# An antibody Fv against an excisionase-family DNA binding domain

The target is the DNA binding domain of an excisionase-family protein from Anaerococcus: MEIKNKIPRVKKDIEKDFLKLSELREYLGCGNETIYKMCENGLPRYQPYGNTILYYKQDVIDFILKHEL

The starting design is an antibody Fv: VH: EVQLQQSGAEIVRSGASVKLSCAASGFSLTDLDIHWVKQRPEQGLEWIGWIVILFNDTAYAPKFQGKATMTADTSSNTAYLQLSRLTSEDTAVYFCNGWDIKWVFSRPDYWGQGTTLTVSS VL: DVLMTQTPLSLPVSLGDQASISCRSSQSLLNIDGFTFLEWYLQKPGQSPKLLIYKASNRASGVPDRFSGSGSGTDFTLKISRVEAEDLGVYYCFQTMQIPNTFGGGTKLEIK

Structure prediction before any mutation:
């Protein structure tokens, strides 16, 4: 009970800020190559599930503000 | 600095239940996925399941559904594996394996030291 | 379930030899984004397993460059260019492409 009550609220907020690769492409208006280059230069990836790679929107924003692409 | 400390060895009677623990230090448990892995004496590794703590989500291998229950308590930064209706087939070493959900240039990987469970008749 | 078949089951070597360990999966481990969800672990005697290779070919932190992983799809290879005593133990491949996640049966690297 205790974990369910805490996690649903946090999970819901965090899920809307995680993007699949295709969603990140649309968000930035770029291709895969640009995103892979960002990752080579420190953009984090997240693998909370075994076969899914996600990108956290705030990390992307922070990366862009810190780096010139 | 990041450590997964597992509970000590257990000797438990057949038919009983046991709850094994895996305490994280140096990290918030919400930064990890916890995989539980079974290794019977002189045998290979067998995946029990994983718990995605951030999203409160679990998956089990079919042979462990109804046998194993994975939970976590973020306030104590500890993950748990409960095993029910114990038989001699459950005698094994049980490992917790922490996967950092965040991947940058490399992916850190953390293992507890293992807990030996012996099921006596 | 994805079956992971490792060969050989036992690999006797002399120190300094090259070693090659095979892992085959019954289904592709490649996802839509181009990542291959295949890991290699080493379990030394009396120890917990440790990650060697993730995503088929990336060395984990602290893993010597004499270890290399290759392959894609369903056929994977772990190579050790010059075996050292600290490399002895049991090697496991592991897939996370599908639930249940599954280990290979293991390959024991031992002194001849």
């Amino acid at each position: 009970m205790e974990i369910k009550n805490k996690i649903p609220r946090v999970k819901k907020d965090i899920e809307k800020d995680f993007l699949k690769l295709s969603e990140l492409r649309e968000y930035l208006g770029c291709g895969n190559e640009t995103i892979y280059k960002m990752c080579e230069n420190g953009l984090p990836r997240y693998q909370p599930y075994g076969n899914t790679i996600l990108y956290y929107k705030q990390d992307v924003i922070d990366f862009i503000l810190k780096h010139e692409l | 600095e990041v450590q997964l400390q597992q509970s000590g060895a257990e000797i438990v009677r057949s038919g009983a239940s046991v709850k094994l623990s895996c305490a994280a230090s140096g990290f918030s448990l919400t930064d990890l996925d916890i995989h539980w892995v079974k290794q019977r004496p002189e045998q290979g590794l067998e995946w029990i399941g994983w718990i995605v703590i951030l999203f409160n989500d679990t998956a089990y291998a079919p042979k462990f559904q109804g046998k194993a229950t994975m939970t976590a308590d973020t306030s104590s930064n500890t993950a748990y594996l409960q095993l029910s209706r114990l038989t001699s087939e459950d005698t094994a070493v049980y490992f917790c394996n922490g996967w950092d959900i965040k991947w940058v240039f490399s992916r850190p990987d953390y293992w507890g030291q293992g807990t030996t469970l012996t099921v006596s008749s | 379930d994805v079956l992971m078949t490792q060969t050989p089951l036992s690999l006797p070597v002399s120190l300094g030899d090259q070693a090659s360990i095979s892992c085959r999966s019954s289904q592709s481990l490649l996802n839509i984004d181009g990542f291959t969800f295949l890991e290699w672990y080493l379990q030394k005697p009396g120890q917990s397993p440790k990650l060697l290779i993730y995503k088929a070919s990336n060395r984990a932190s602290g893993v010597p460059d004499r270890f290399s992983g290759s392959g894609s799809g369903t056929d994977f290879t772990l190579k050790i260019s010059r075996v050292e005593a600290e490399d002895l133990g049991v090697y496991y491949c592991f897939q996370t492409m599908q639930i249940p996640n599954t280990f290979g049966g293991g390959t024991k690297l031992e002194i001849k």

The site centres on a target loop running from Gly42 to Ile53, flanked by helical residues around Leu21 and Asn41. Binder residues carry H: or L: for the heavy or light chain and are numbered sequentially along each chain; residues without a prefix are the target's. All structures and binding effects here are computed, not measured. Each round makes substitutions in the template, the best design so far, and is compared with it.

## Heavy-chain loops along Pro44 to Pro48

Q: What does H:K102Y do in CDR-H3?

A: Predicted binding is far weaker. H:Lys102 lies against Pro44 and Tyr46, and with tyrosine the complex has no reliable pose. A slender, flexible side chain may fit here where a rigid ring cannot. The starting design remains the template.

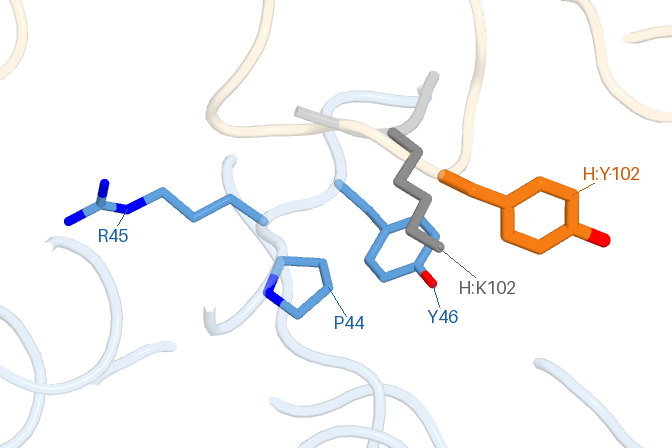
H:K102Y laid onto the template's pose near Pro44, Arg45 and Tyr46, with the old side chain gray, the new one orange and target residues blue. Throughout, dashed lines are the polar contacts of just the one model drawn; the discussion ignores those that don't recur across predictions.

Q: How does H:D33G fare in CDR-H1?

A: It scores below the template and is dropped. H:Asp33 rests on Pro48, while the glycine variant cannot be placed with confidence. Removing the side chain plausibly costs support that this version of the interface uses.

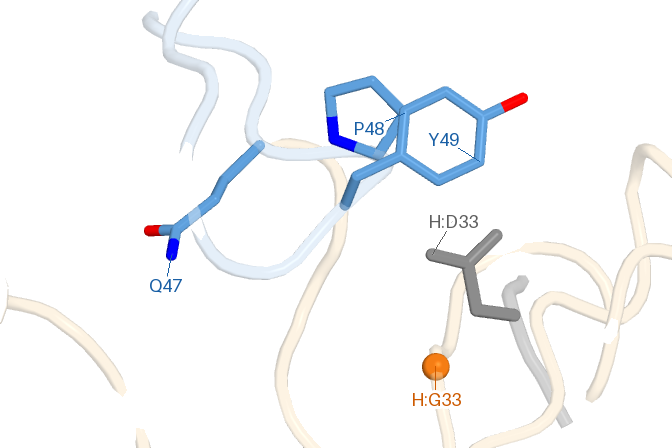
H:D33G with Gln47, Pro48 and Tyr49.

## Aromatic residues of CDR-L1 and CDR-H2

Q: What comes of H:N56Y + L:D33V + L:F35W + L:F37Q?

A: The combination is inferior by the score and is not kept. In the template, H:Asn56 only grazes Ile3 and Lys4, while L:Asp33 touches Leu21 and hydrogen-bonds to Tyr36 through its backbone. L:Phe35 covers Arg45 and Ile53, and L:Phe37 meets Gln47, Gly50, Asn51 and Ile53. Changing both rings may disturb the packing around Ile53, but the pose is uncertain and no substitution is isolated.

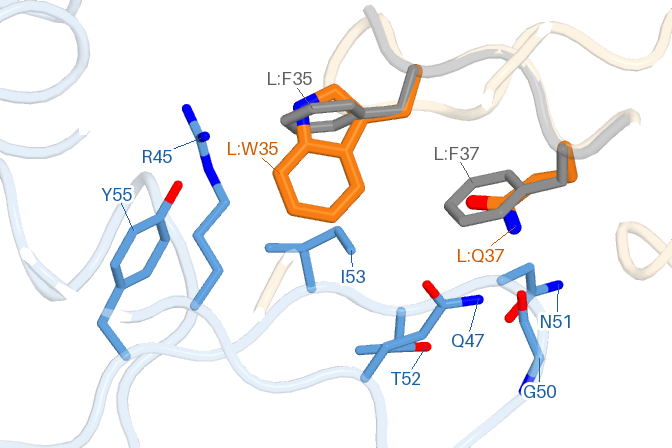
L:F37Q + L:F35W laid onto the template's pose near Arg45, Gln47, Gly50, Asn51 and Ile53.

Q: What happens with H:F55E in CDR-H2?

A: The variant scores far below the template, which stands. H:Phe55 sits against Ile14, Pro48 and Tyr49, a largely nonpolar patch. Glutamate yields no dependable pose, probably because it replaces a broad hydrophobic ring with a charge that prefers water.

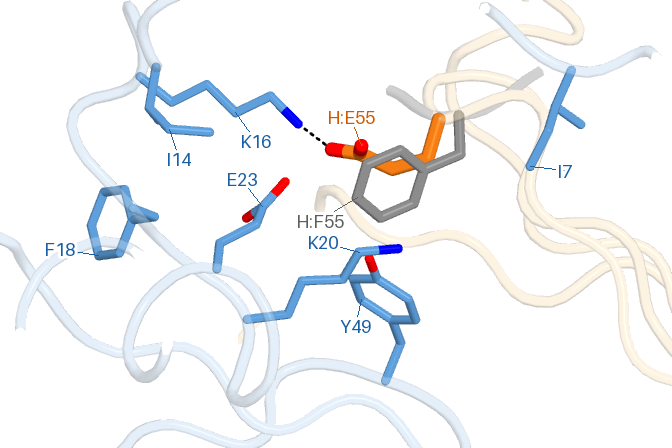
H:F55E with target residues including Ile7, Ile14, Phe18 and Tyr49.

Q: How does L:F35D compare?

A: Predicted binding is much weaker, and the substitution is discarded. L:Phe35 lies on Arg45 and Ile53. Aspartate could in principle pair with the arginine, but no trustworthy pose emerges. The size and nonpolar face of phenylalanine seem to matter more than a complementary charge.

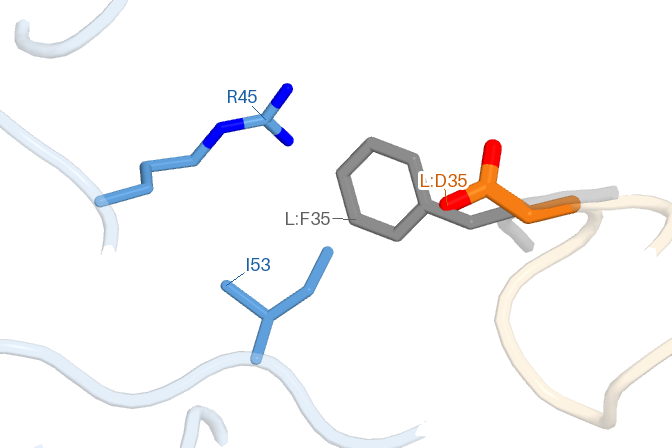
L:F35D with Arg45 and Ile53.

Q: What is the effect of H:L54M + H:F55S + H:N56H + H:V104I?

A: By the score, this set is far inferior, so the template is unchanged. H:Leu54 and H:Asn56 have only marginal contacts, and H:Val104 sits on Gly42 and Pro44. Serine strips away the H:Phe55 ring that covers Ile14, Pro48 and Tyr49. That loss is a reasonable suspect given the glutamate result, though four changes and an unsettled pose leave the cause open.

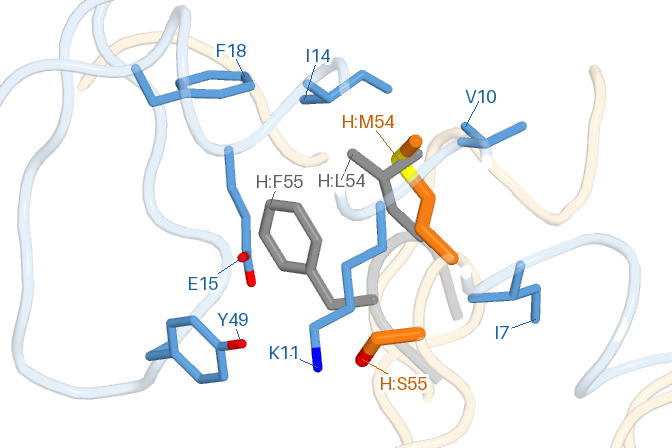
H:F55S + H:L54M laid onto the template's pose near Ile7, Ile14, Phe18 and Tyr49.

## Residues bordering the contact surface

Q: What does H:D100P do in CDR-H3?

A: Predicted binding is stronger, and this becomes the template. H:Asp100 has no consistent target contact, and proline merely brushes Gln47. Elsewhere, H:Asp57 gains a hydrogen bond to Tyr49, H:Trp50 reaches Gly50 and H:Phe105 reaches Glu40. H:Val52 loses Pro48, and H:Phe55 loses Pro48 and Ile14. Proline restricts the backbone, so it may help by shaping the loop just before H:Ile101 and H:Trp103, whose main chain pairs with the target's.

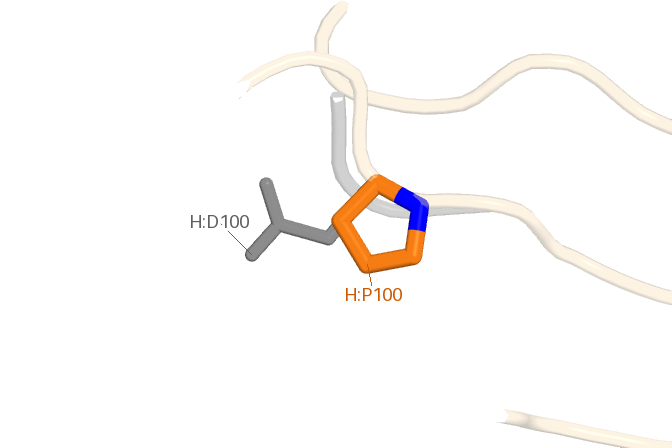
H:D100P, with no target residue close enough to be drawn.

Q: Where does H:R107N leave the design?

A: It scores below the template and is set aside. H:Arg107 lightly touches Gln47, whereas the shorter asparagine keeps no stable contact. H:Asp33, H:Val52 and H:Phe55 pick up Pro48, but the H:Trp50 contact with Gly50, the H:Phe105 contact with Glu40 and a hydrogen bond from L:Asp33 to the Ser22 backbone disappear. The arginine may help position the loops indirectly.

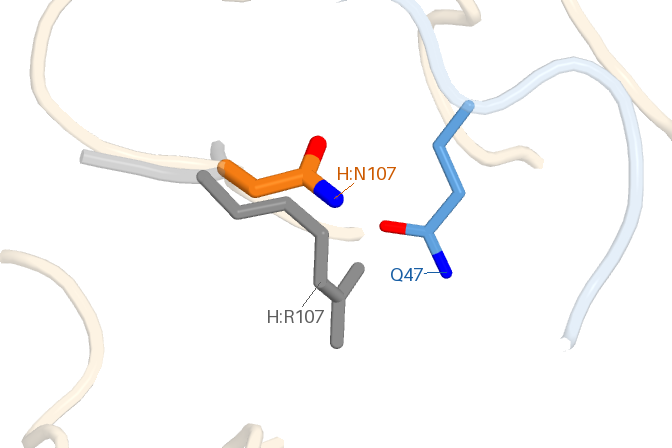
H:R107N with Gln47.

Q: How does L:I32T fare in CDR-L1?

A: It is superior by the score and is carried forward. L:Ile32 makes no lasting target contact. Threonine just reaches Lys20, and neighbouring L:Asp33 now lies against that lysine too. A smaller, polar side chain may let the loop settle closer to this charged edge.

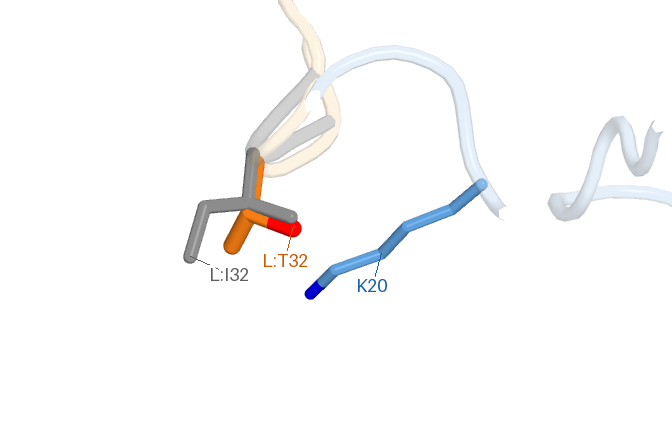
L:I32T with Lys20.

Q: What comes of H:D33G + H:I53P + H:F105Y + L:Q98N?

A: Predicted binding is stronger, and all four enter the template. H:Asp33 by now only skims Gln47, Pro48 and Tyr49, and glycine gives up those contacts. H:53 and L:98 have no regular contact before or after. H:Tyr105 keeps the ring's contacts with Glu40, Asn41 and Gly42 and adds a hydrogen bond from its backbone to Arg45.

Nearby, H:Trp99 now hydrogen-bonds to the Gln47 backbone and joins H:Asp57 in packing against Tyr49, while L:Asn31 loses its bond to the Asn51 backbone. No single substitution can be credited. H:D33G alone scores below the starting design, so either its effect depends on context or the others outweigh it.

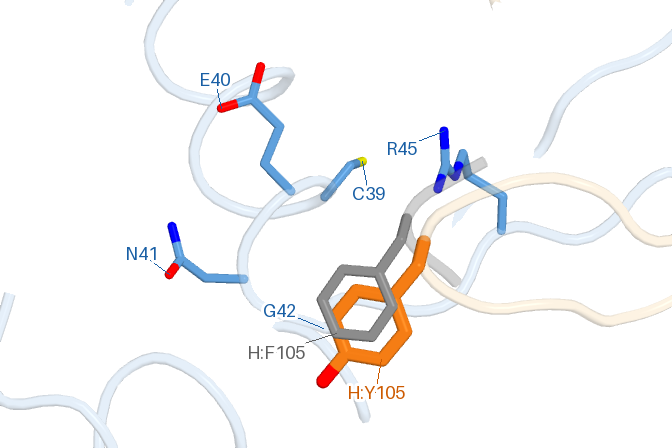
H:F105Y with Cys39, Glu40, Asn41, Gly42 and Arg45.

## Around Tyr49 and Gly50

Q: What happens with H:V52A + H:V104F + L:F35P + L:T96S?

A: The set scores far below the template and is abandoned. H:Val52 normally contacts Tyr49, H:Val104 contacts Pro44, and L:Phe35 now covers Leu21 and Ile53. L:Thr96 rests on Gly50 and hydrogen-bonds to its backbone. The substitutions trim two side chains, enlarge one and replace an aromatic ring with proline. With no credible pose, their effects cannot be separated.

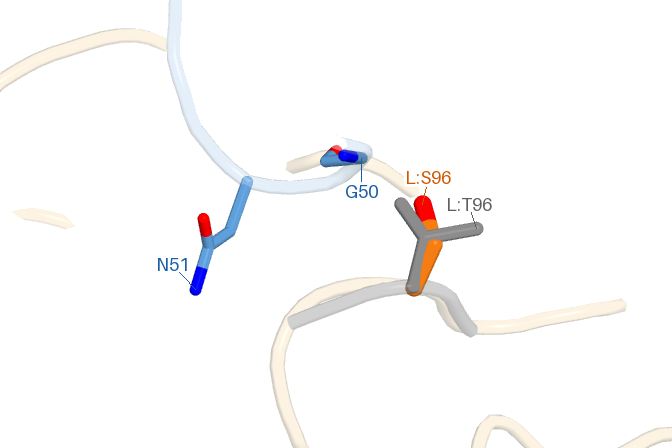
L:T96S laid onto the template's pose near Gly50 and Asn51.

Q: What does H:D57P do in CDR-H2?

A: Predicted binding is weaker, so aspartate stays. H:Asp57 both touches Tyr49 and hydrogen-bonds to it; proline keeps only the touch. H:Phe55 also loses Tyr49 and L:Asp33 loses Lys20, although L:Asn31 regains its bond to the Asn51 backbone. The missing bond to Tyr49, or a stiffened loop, could account for the decline.

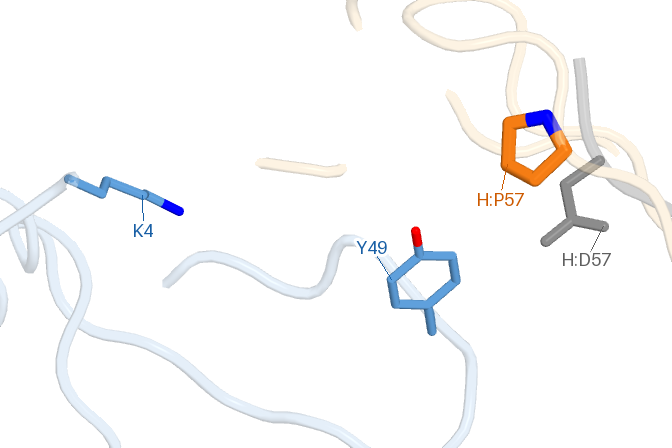
H:D57P with Lys4 and Tyr49.

Q: How does H:L54I compare?

A: It scores about level with the template and is not adopted. Neither leucine nor isoleucine holds a steady target contact, and the only gain is H:Ile101 touching Gln47. A swap between similar hydrophobic residues outside the contact surface apparently matters little.

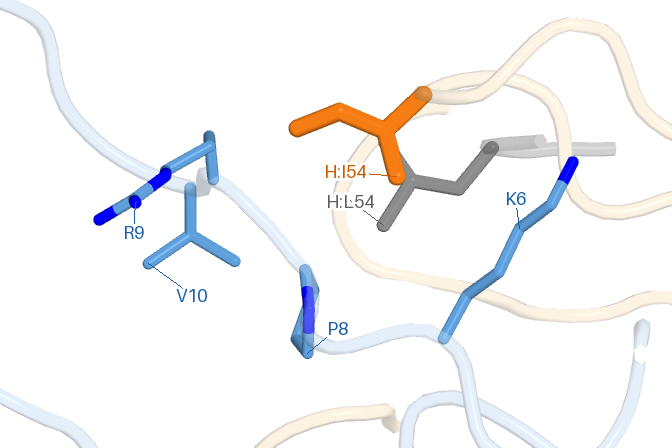
H:L54I with Lys6, Pro8, Arg9 and Val10.

Q: What is the effect of H:W99R in CDR-H3?

A: Predicted binding is essentially unchanged, and the template keeps tryptophan. Arginine gives up both the hydrogen bond to the Gln47 backbone and the contact with Tyr49, while L:Asn31 recovers its bond to the Asn51 backbone. That may compensate, or the tryptophan's contacts may contribute less than their appearance suggests.

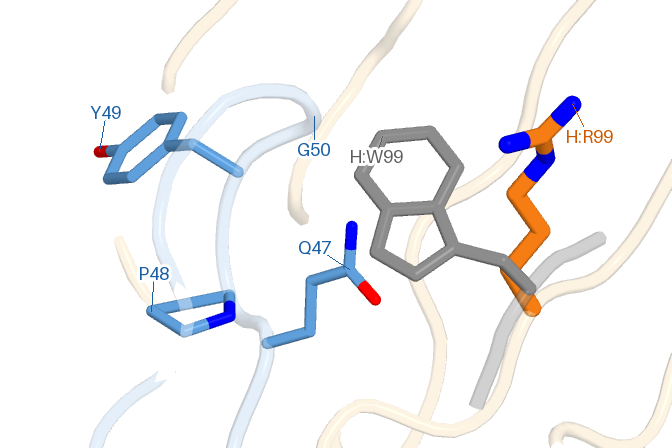
H:W99R with Gln47, Pro48, Tyr49 and Gly50.

## The central loop and its flanking helices

Q: What comes of H:F55Y + H:W103M + H:Y105E + L:T96Q?

A: The variant is far inferior by the score and is not retained. All four positions touch the target in the template: H:Phe55 at Pro48 and Tyr49, H:Trp103 at Arg45, H:Tyr105 from Glu40 to Gly42, and L:Thr96 at Gly50. Two rings are removed, and a negative charge is introduced near Glu40. Either could hurt, but the pose is too uncertain to assign a cause.

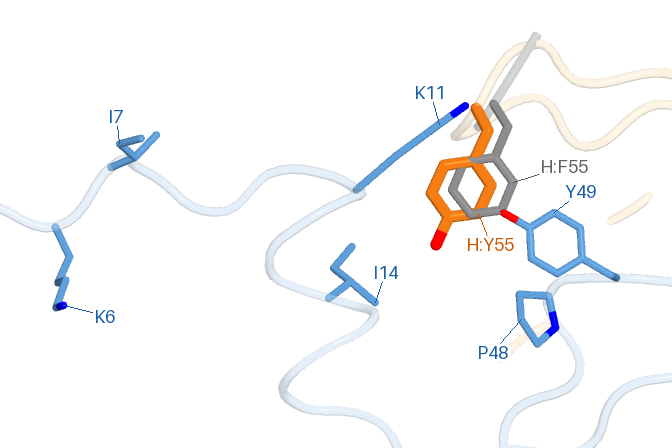
H:F55Y with target residues including Ile7, Ile14, Pro48 and Tyr49.

Q: How does L:D33I fare in CDR-L1?

A: Predicted binding is far weaker, and aspartate is kept. L:Asp33 now lies against Lys20 and Leu21 and hydrogen-bonds to the backbones of Leu21 and Ser22 and to the Ser22 side chain. Such an arrangement suits a carboxylate at the start of a helix. Isoleucine's side chain cannot form these bonds, which probably explains why no convincing pose is found.

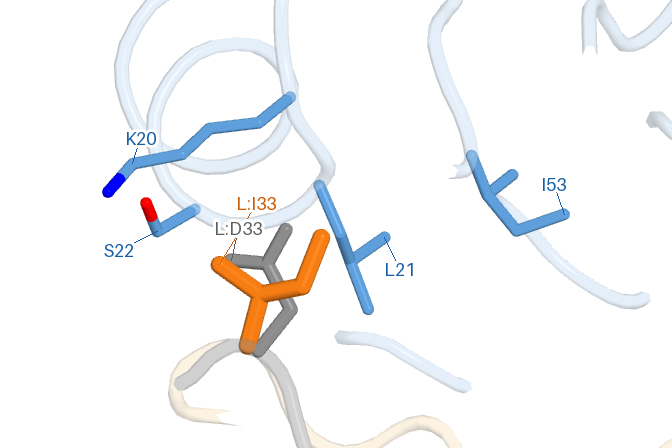
L:D33I laid onto the template's pose near Lys20, Leu21, Ser22 and Ile53.

Q: What does H:Y105F do in CDR-H3?

A: The two designs are comparable by the score, so tyrosine remains. Phenylalanine preserves the contacts with Glu40, Asn41 and Gly42 and the backbone hydrogen bond to Arg45. The hydroxyl therefore seems dispensable, and is unlikely to explain the earlier gain from four simultaneous substitutions.

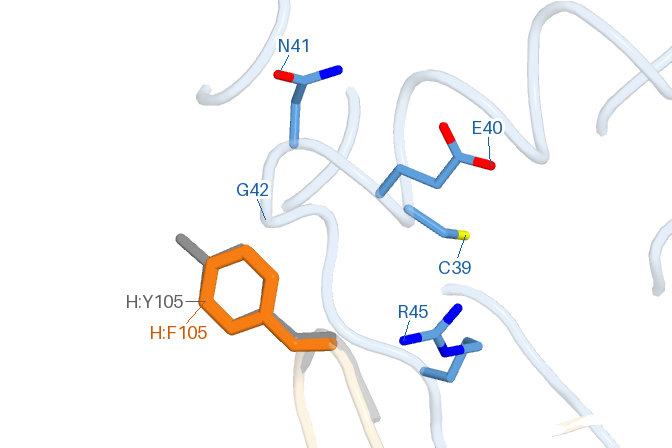
H:Y105F with Cys39, Glu40, Asn41, Gly42 and Arg45.

## The whole interface

The best design carries H:D33G + H:I53P + H:D100P + H:F105Y + L:I32T + L:Q98N. Its predicted binding is far stronger than that of the starting design, and its modelled interface is moderately confident.

Its sequence is: VH: EVQLQQSGAEIVRSGASVKLSCAASGFSLTDLGIHWVKQRPEQGLEWIGWIVPLFNDTAYAPKFQGKATMTADTSSNTAYLQLSRLTSEDTAVYFCNGWPIKWVYSRPDYWGQGTTLTVSS VL: DVLMTQTPLSLPVSLGDQASISCRSSQSLLNTDGFTFLEWYLQKPGQSPKLLIYKASNRASGVPDRFSGSGSGTDFTLKISRVEAEDLGVYYCFQTMNIPNTFGGGTKLEIK

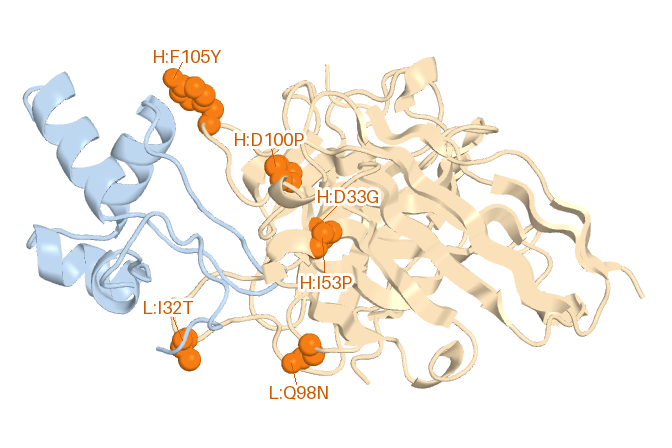
The final complex, with the target pale blue, the binder pale orange and the side chains that differ from the start as orange spheres.

The predictions favor a CDR-H3 that runs along the target's central loop, with main-chain hydrogen bonds from H:Ile101 to Gln47 and from H:Trp103 to Arg45. Proline suits H:100, lysine is preferred to tyrosine at H:102, and arginine to asparagine at H:107. Either phenylalanine or tyrosine serves at H:105.

Around Tyr49, they favor a nonpolar ring at H:55 and a hydrogen-bonding aspartate at H:57, alongside H:Trp50 and H:Val52. On the light chain, they favor phenylalanine at L:35 over Leu21 and Ile53, aspartate at L:33 against Leu21 and Ser22, and threonine beside it at L:32. L:Phe37, L:Thr96 and L:Met97 hold the stretch from Gly50 to Ile53, though none is tested alone.

The changes to avoid, by these predictions, are acidic replacements for H:Phe55 or L:Phe35, a hydrophobic residue at L:33 and proline at H:57. H:54 and H:99 tolerate the substitutions tried, and the gains come mostly with changes at positions that border the main contacts and leave them largely in place.